# Nanobody swaps against a Flavobacteriaceae abasic site processing protein

The target was an abasic site processing protein from Flavobacteriaceae.

Target sequence: MCYHTSQKKQNRETIKNDFGVNVIDSDYIPTYYHVNGFQRPQMMVITEQEPEKIQLATWSIAPPNSEDIMGYWKKTGGGCVNTRIESLFEARTPYWKKDAILGNKCVFIVDGMFKVYTASNKNKIPMLVRRPNDELFGVLGYYTEQGGILTASMLTTDSDDFIGQFHKRMTFAFEPQDVEYFFQLNSEEDFKNEIQVHQTRGFEYYSVSHDVINSHKESNRPDIISKVDYPELNTLF

Starting nanobody (VHH), numbered sequentially along the chain: QVQLVESGGGLVQAEGSLRLSCLVSGDISDAYSVGWYRQAPGKQREFVARIYLLGPISYADSVRGRFTISKDNSKKTLYLQMGSLQPEDTAVYYCRLDSTGEYWGQGTQVTVSS

Co-folded model of the target and the binder:
Amino acid sequence: MCYHTSQKKQNRETIKNDFGVNVIDSDYIPTYYHVNGFQRPQMMVITEQEPEKIQLATWSIAPPNSEDIMGYWKKTGGGCVNTRIESLFEARTPYWKKDAILGNKCVFIVDGMFKVYTASNKNKIPMLVRRPNDELFGVLGYYTEQGGILTASMLTTDSDDFIGQFHKRMTFAFEPQDVEYFFQLNSEEDFKNEIQVHQTRGFEYYSVSHDVINSHKESNRPDIISKVDYPELNTLF
Amino acid sequence: QVQLVESGGGLVQAEGSLRLSCLVSGDISDAYSVGWYRQAPGKQREFVARIYLLGPISYADSVRGRFTISKDNSKKTLYLQMGSLQPEDTAVYYCRLDSTGEYWGQGTQVTVSS
């Protein structure tokens, strides 16, 4: 469940200051109370090749120099929004992915991740995972470019104990000051070491509406992020 | 104000056992994890064990199989049952609760003699 996020900030100066960048290279700020990566939305990213600016990327990666991006997505199905970092180490992984993961890293700029908790009665309860003050954070990804168009995927790894409450896979979520650290991961060994040490720190969560996971309901609305209590959930004591 | 009070530390011989307690009080309605950390002299504080609100329990590799974390919700008390204690387990043990912020107890000394 690594493909549901929020990004609700609209103030350009706040976004630039949080990530220490000079420019947002876009006429608009993509704003989502909730968005599903399979809808291939435009997302704010910082790229390692141009780290002084924020650009837009389509959240659904395609090979570089593709003549038919939509055709690639149809043929590949849903595997373009998240990429297992372990695939970097697999011999059968296409060279363009290995090259992009090592040389074309990017950081998705978001302010929330939605996760699904499965209660003992099998009820699925969506949870919003965020910073305590609703601050922006980064999520590690990689990108390719064709004709000035960026396409990107998030990278995933095995969950730590915090995200493991919800799901066996997680993204690399981190604070804005860590962007440069993640851009310096540039070998298989660097990623193997990061997989062993990365922890999702400084996040909170609370339960929200089932509409997050109901494809027949409009979910990109302000009240989607409101706390919703579920009787299946106990307090810690 | 959240308050954490540890107890149950002391001196114990190697291969012995101790049970630590942490009494939790205050407004903890938004707390999502509670656990134990420890700090040996001259070392950084390190994770020992943790319970998350939604049920998962995590242990440091160095204590897995020897220590058991548990809680009694009616008493608002977290426990750490420590078995097969070794001199390397000598440390001040701290209770920690995570919510909007993080909260720490004052710690309880555990000393394991050889």
């Amino acid at each position: 469940m690594c493909y549901h996020t929020s990004q609700k900030k609209q103030n350009r100066e706040t976004i630039k200051n949080d990530f220490g960048v000079n420019v947002i290279d876009s006429d608009y700020i993509p704003t989502y109370y909730h968005v599903n990566g399979f809808q291939r939305p435009q997302m704010m990213v910082i790229t390692e090749q141009e780290p002084e600016k924020i650009q837009l990327a389509t959240w659904s990666i395609a090979p570089p120099n593709s003549e038919d991006i939509m055709g690639y997505w149809k043929k590949t199905g849903g595997g373009c929004v998240n990429t297992r970092i372990e695939s970097l180490f697999e011999a059968r992984t296409p060279y363009w992915k290995k090259d992009a993961i090592l040389g074309n890293k990017c950081v998705f700029i978001v302010d929330g991740m939605f996760k699904v908790y499965t209660a003992s009665n099998k009820n699925k309860i969506p949870m919003l995972v965020r910073r305590p003050n609703d601050e922006l954070f980064g999520v590690l990804g990689y990108y390719t470019e064709q004709g000035g168009i960026l396409t990107a995927s998030m990278l995933t790894t095995d969950s730590d104990d915090f995200i493991g409450q919800f799901h066996k896979r997680m993204t690399f979520a981190f604070e804005p000051q860590d962007v440069e650290y993640f851009f310096q991961l540039n070998s298989e060994e660097d990623f193997k070491n990061e997989i062993q040490v990365h922890q999702t720190r400084g996040f909170e969560y609370y339960s929200v509406s089932h509409d997050v996971i109901n494809s027949h309901k409009e979910s990109n609305r302000p009240d989607i992020i409101s706390k919703v209590d579920y009787p299946e959930l106990n307090t810690l004591f | 104000q959240v308050q954490l009070v540890e107890s149950g530390g002391g001196l114990v011989q190697a291969e012995g056992s101790l049970r630590l307690s942490c009494l939790v009080s205050g407004d903890i309605s938004d707390a999502y994890s509670v656990g134990w950390y420890r700090q040996a002299p001259g070392k950084q504080r390190e994770f020992v064990a943790r319970i998350y609100l939604l049920g998962p329990i995590s242990y440091a590799d160095s204590v897995r199989g020897r220590f058991t974390i548990s809680k009694d919700n009616s008493k608002k008390t977290l426990y750490l049952q420590m078995g097969s204690l070794q001199p390397e387990d000598t440390a001040v043990y701290y209770c920690r609760l995570d919510s909007t912020g993080e909260y720490w107890g004052q710690g309880t000394q555990v000393t394991v003699s050889s």

All structures and binding outcomes here came from computation, and none was measured.

## L54F+S58E

Both swaps fell in the binder's CDR2. L54 lay against the target's Y117, M127, Q165, F166 and Y205, while S58 touched and hydrogen-bonded to the target's D161. For L54F+S58E, the predicted binding call was weaker than the incumbent, at this point the starting design.

The mutant could not be placed reliably on the target. Phenylalanine may have been too bulky for the leucine site, and glutamate may have been repelled by D161, but the effects could not be separated. Neither swap was kept.

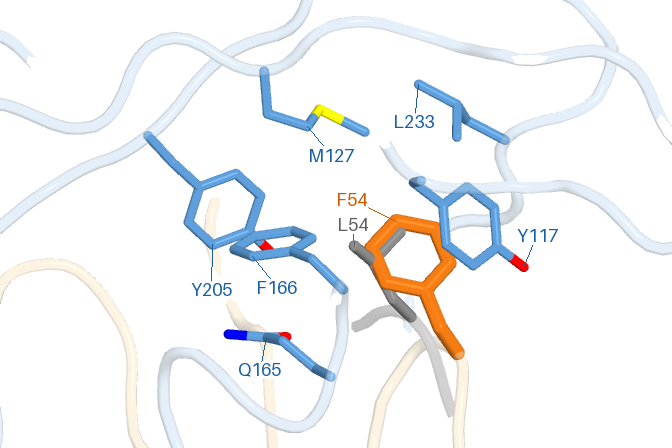
L54F near target Y117, M127, Q165, F166, Y205 and L233, with the old side chain gray, the new one orange and target residues blue. Each close-up shows one of several predicted models, with close polar atoms joined by dashes; the discussion ignores those that don't recur across predictions.

## Y32N+L53Q

The binder's Y32, in CDR1, contacted target F162, E204 and Y205 and hydrogen-bonded to the F203 backbone. L53, in CDR2, rested on target T235 and L236. Predicted affinity following Y32N+L53Q turned out higher.

N32 retained only the contact with Y205. Q53 stayed against T235 and L236 and added hydrogen bonds to Y205 and the N234 backbone. Its amide probably satisfied polar groups that leucine could only cover, although this mutant alone could not apportion the gain. It became the incumbent.

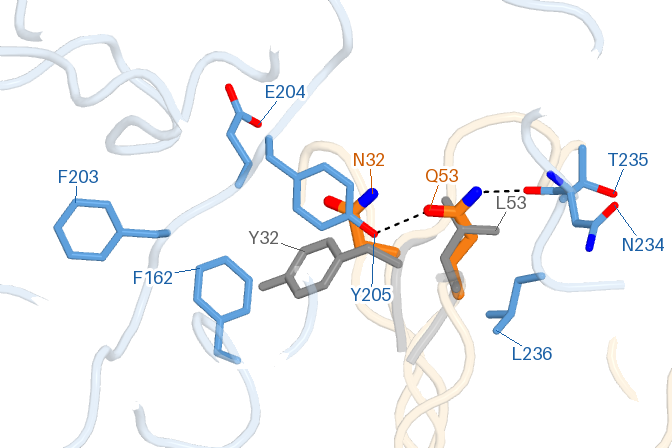
Y32N and L53Q with target F162, F203, E204, Y205, N234, T235 and L236.

## Q53L

This swap restored leucine while leaving N32 in place. The outgoing Q53 hydrogen-bonded to target Y205 and the N234 backbone and touched T235 and L236. By the model's reckoning, Q53L was a far weaker binder than the incumbent.

No dependable pose emerged. Leucine is close to glutamine in size but its side chain cannot hydrogen-bond, which suggested that the polar links mattered greatly, at least alongside N32. Q53 stayed.

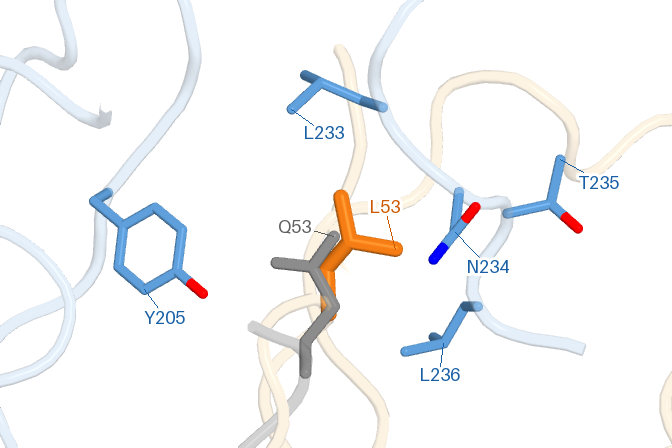
Q53L with target Y205, L233, N234, T235 and L236.

## I28L+Y52P

The binder's I28, in CDR1, touched the target's last residue, F237. Y52, in CDR2, lay along the helical target residues D161, F162 and Q165. The I28L+Y52P mutant was predicted to be much less able to bind the target.

Its placement was too uncertain to assign contacts. Proline removes the broad aromatic face and constrains the backbone, making it a likelier culprit than the conservative I28L, though neither was tested alone. Both were dropped.

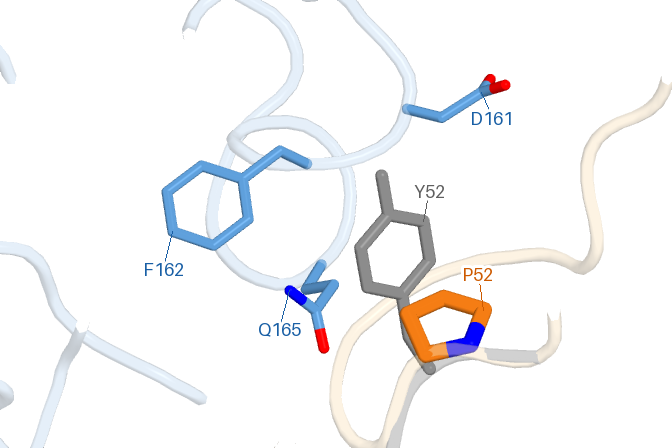
Y52P, laid onto the earlier design's pose, with target D161, F162 and Q165.

## I28T+S58T

Threonine replaced the binder's I28, which contacted target F237, and S58, which hydrogen-bonded to target D161. On this prediction, I28T+S58T made binding stronger.

T28 still touched F237, and T58 lay against D161 without the hydrogen bond, so the contacts at these positions did not explain the gain. Threonine might have suited a partly exposed site better than isoleucine at 28, or fitted more snugly than serine at 58. The pair was carried forward together.

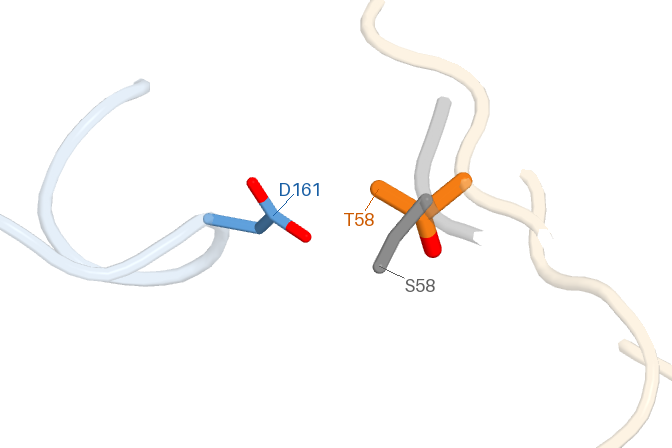
S58T with target D161.

## S29T

The binder's S29, in CDR1, only grazed target K227 and T235. With S29T in the binder, computed affinity held about level.

T29 made the same marginal contacts. At the rim of the interface, an extra methyl group apparently had little to gain or disturb. The incumbent kept S29.

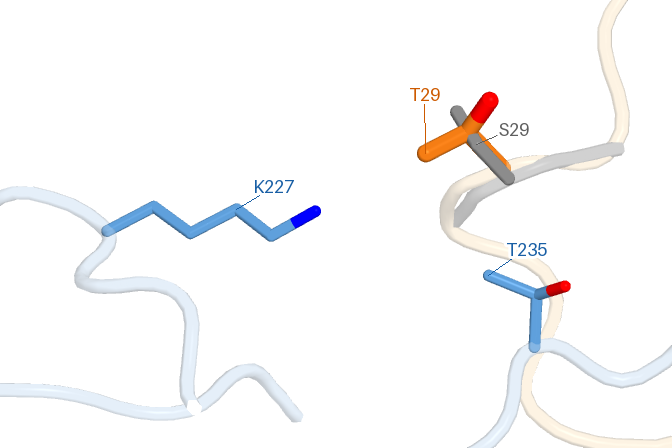
S29T with target K227 and T235.

## I51V+Y52S

In the binder's CDR2, I51 brushed target L236, while Y52 covered target D161, F162 and Q165. The predicted call for I51V+Y52S was binding greatly weakened relative to the incumbent.

V51 still brushed L236, but S52 lost the helix contacts and the interface rearranged. The binder's backbone formed new hydrogen bonds to target N234 from S52, Q53 and G55, and to Y117 from G55. Meanwhile binder A31 and V34 came away from L236, and Q53 lost its bond to Y205.

The new bonds evidently did not repay the losses. Removing the tyrosine ring was the more plausible trigger, though I51V was not ruled out. The mutant was discarded.

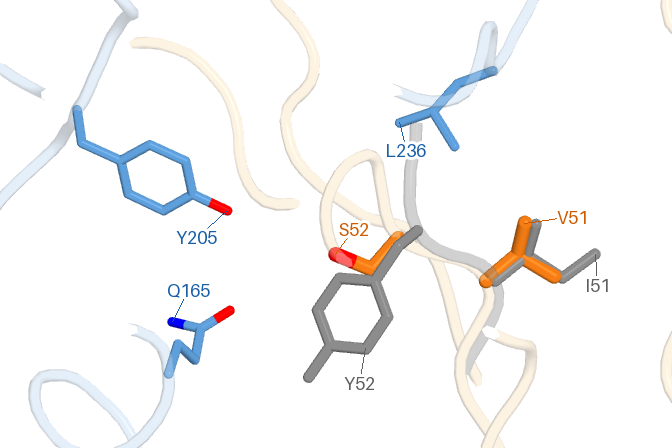
Y52S and I51V, with the old binder laid onto the new pose, near target Q165, Y205 and L236.

## Q53H

In the incumbent, Q53 hydrogen-bonded to target Y205 and the N234 backbone and rested on L236. Modelled affinity following Q53H turned out lower.

H53 preserved those interactions and also touched T235, so the contacts did not account for the decline. A rigid ring may have reached the same partners with poorer geometry than a flexible amide. Glutamine was retained.

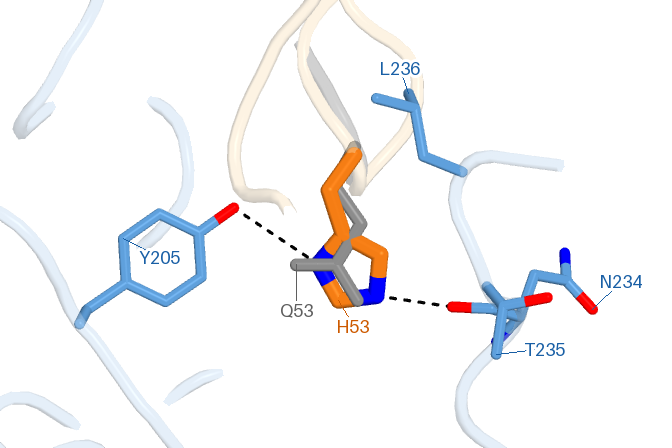
Q53H with target Y205, N234, T235 and L236.

## N32Y+Q53V

The binder's N32 now both touched target Y205 and hydrogen-bonded to its backbone. Q53 linked Y205 to the N234 backbone and contacted L236. The model rated N32Y+Q53V a much weaker binder than the incumbent.

It yielded no trustworthy pose. Valine, like leucine, offers no side-chain hydrogen bonds, so the result fitted a need for polarity at 53, but the tyrosine at 32 could also have contributed. Neither swap was adopted.

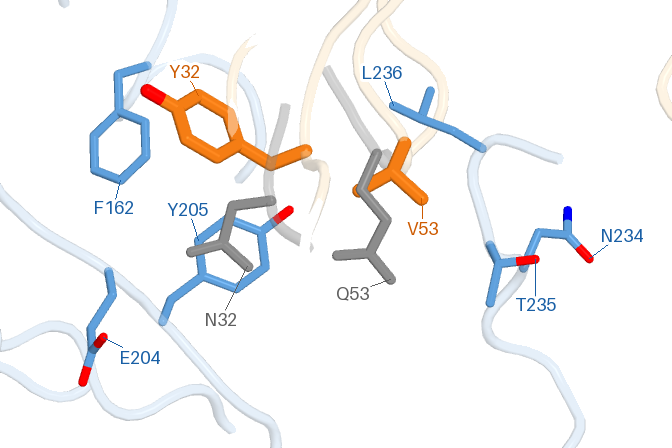
N32Y and Q53V with target F162, E204, Y205, N234, T235 and L236.

## N32L+Q53H

This mutant replaced the same binder amides: N32, bonded to the target's Y205 backbone, and Q53, bonded to Y205 and the N234 backbone. N32L+Q53H was expected to leave the binder less able to bind the target.

L32 lay against E204 and Y205 but lost the backbone hydrogen bond, while H53 made the same contacts as in the single mutant. Because Q53H alone had already lowered predicted binding, the cost of L32 was unclear. It offered no rescue, and the incumbent stood.

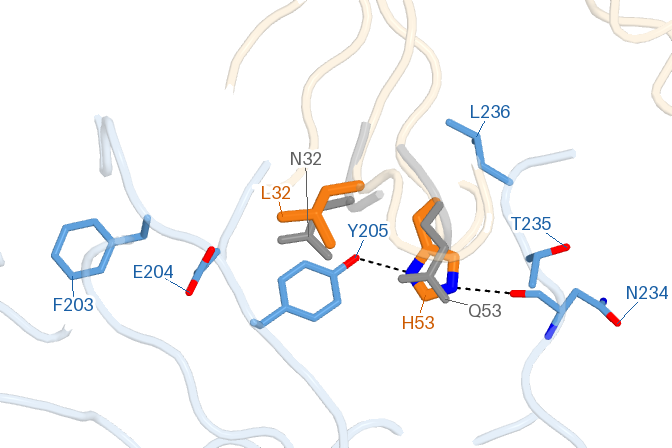
N32L and Q53H with target F203, E204, Y205, N234, T235 and L236.

## N32Y

Here the only change was to binder N32, which touched target Y205 and hydrogen-bonded to its backbone. On this prediction, N32Y made binding weaker.

Y32 contacted F162 and Y205 and bonded to the F203 backbone instead. With the swap isolated, asparagine was the preferred residue despite its smaller footprint, perhaps because its short amide held CDR1 close to the Y205 backbone. N32 stayed.

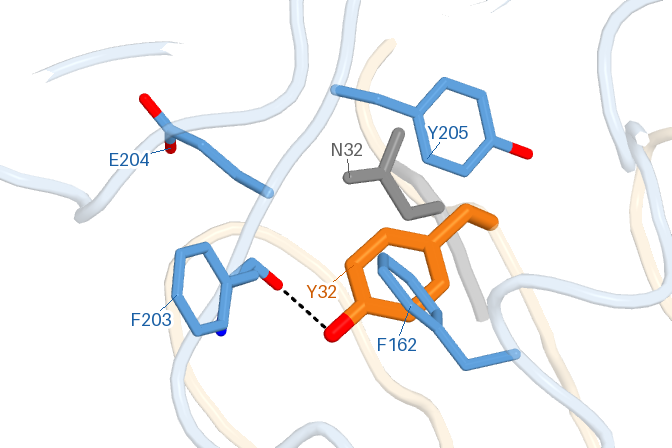
N32Y with target F162, F203, E204 and Y205.

## S33G

The binder's S33, next to N32 in CDR1, made only glancing contact with target L236. When S33G was put into the binder, predicted affinity rose.

G33 remained just as marginal to L236, so direct contact did not explain the improvement. Glycine permits backbone angles that serine disfavors and may have let the neighboring residues settle with less strain. This mutant became the incumbent.

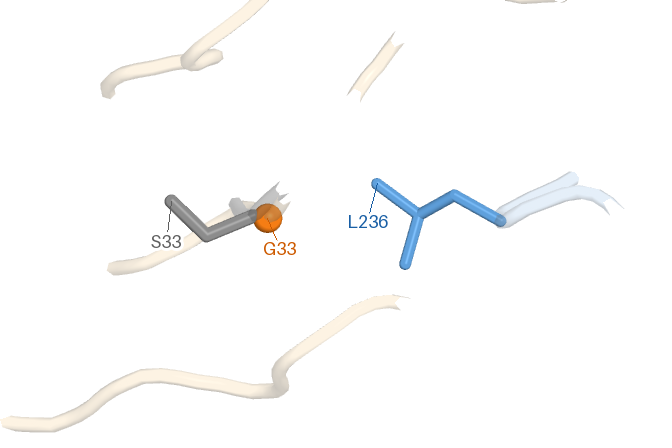
S33G with target L236.

## L54V+G101P

The binder's L54 sat against target Y117, Q165, F166 and Y205. G101, in CDR3, lay just within reach of target P132 and E204. For L54V+G101P, the computed call was far weaker binding than the incumbent.

The model found no convincing placement. Valine may have been too short to fill the aromatic-lined site, or proline may have distorted CDR3. The pairing left the cause open, and both swaps were rejected.

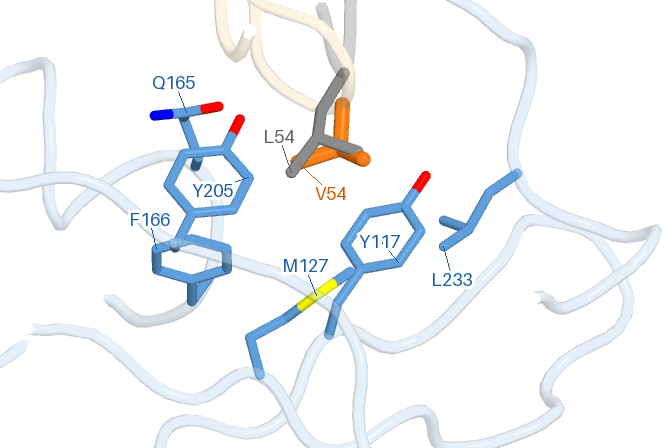
L54V with target Y117, M127, Q165, F166, Y205 and L233.

## N32Y in the G33 background

Tyrosine again replaced binder N32, now beside G33, where the asparagine still touched target Y205 and bonded to its backbone. Predicted affinity following N32Y turned out far lower.

Y32 contacted F162, E204 and Y205 and hydrogen-bonded to the F203 backbone, as it had in the starting design. Once more, broader coverage apparently failed to replace the bond to the Y205 backbone. The incumbent was kept.

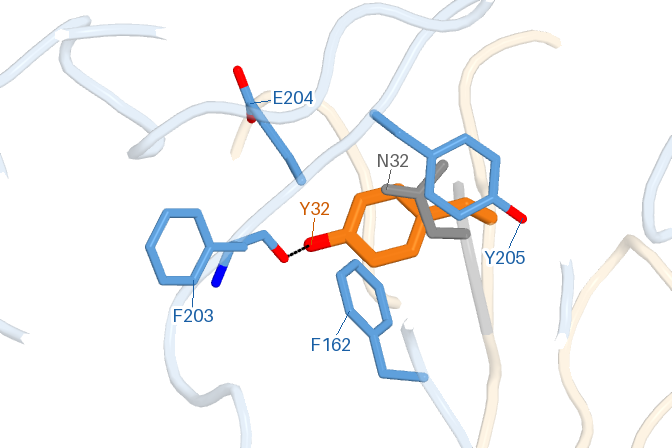
N32Y with target F162, F203, E204 and Y205.

## The best design

The best design carried I28T, Y32N, S33G, L53Q and S58T. It was predicted to bind far better than the start, with moderate confidence in the modelled interface.

Final sequence: QVQLVESGGGLVQAEGSLRLSCLVSGDTSDANGVGWYRQAPGKQREFVARIYQLGPITYADSVRGRFTISKDNSKKTLYLQMGSLQPEDTAVYYCRLDSTGEYWGQGTQVTVSS

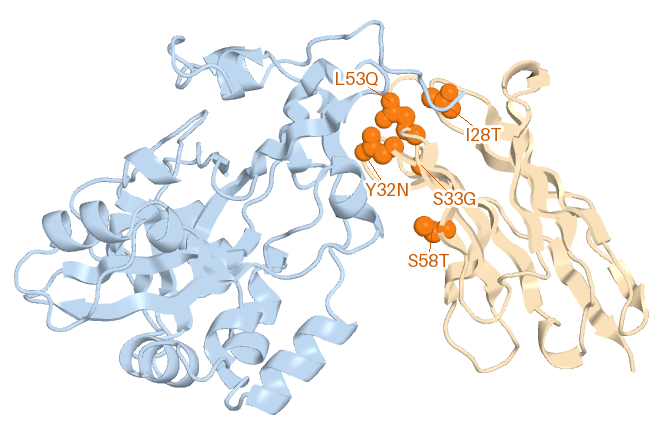
The final complex, with the target pale blue, the binder pale orange and side chains that differ from the start as orange spheres.

## What this target wants from a binder

The predictions favored amides around target Y205: binder N32 bonding to its backbone, and Q53 linking it to the N234 backbone. Tyrosine at 32 and leucine or histidine at 53 each did worse as single swaps. Glycine was preferred over serine at 33, and the T28/T58 pair over the original residues.

The favored designs also kept an aromatic Y52 against target D161, F162 and Q165, and a mid-sized aliphatic L54 among Y117, Q165, F166 and Y205. Every mutant that changed either position fared worse, though each carried a second swap.

The target's C-terminal L236 and F237 were held by binder V24, T28, A31, V34, K71, N73 and K76, with K71 bonding to the L236 backbone. In the final model, binder D30 also formed a salt bridge with K227, and the T100 backbone bonded to E204. Apart from 28, these positions were never varied.

The predictions argued against nonpolar residues at 53 and tyrosine at 32 and, less firmly, against shrinking Y52, resizing L54, placing an acid beside D161 or introducing proline at 52 or 101.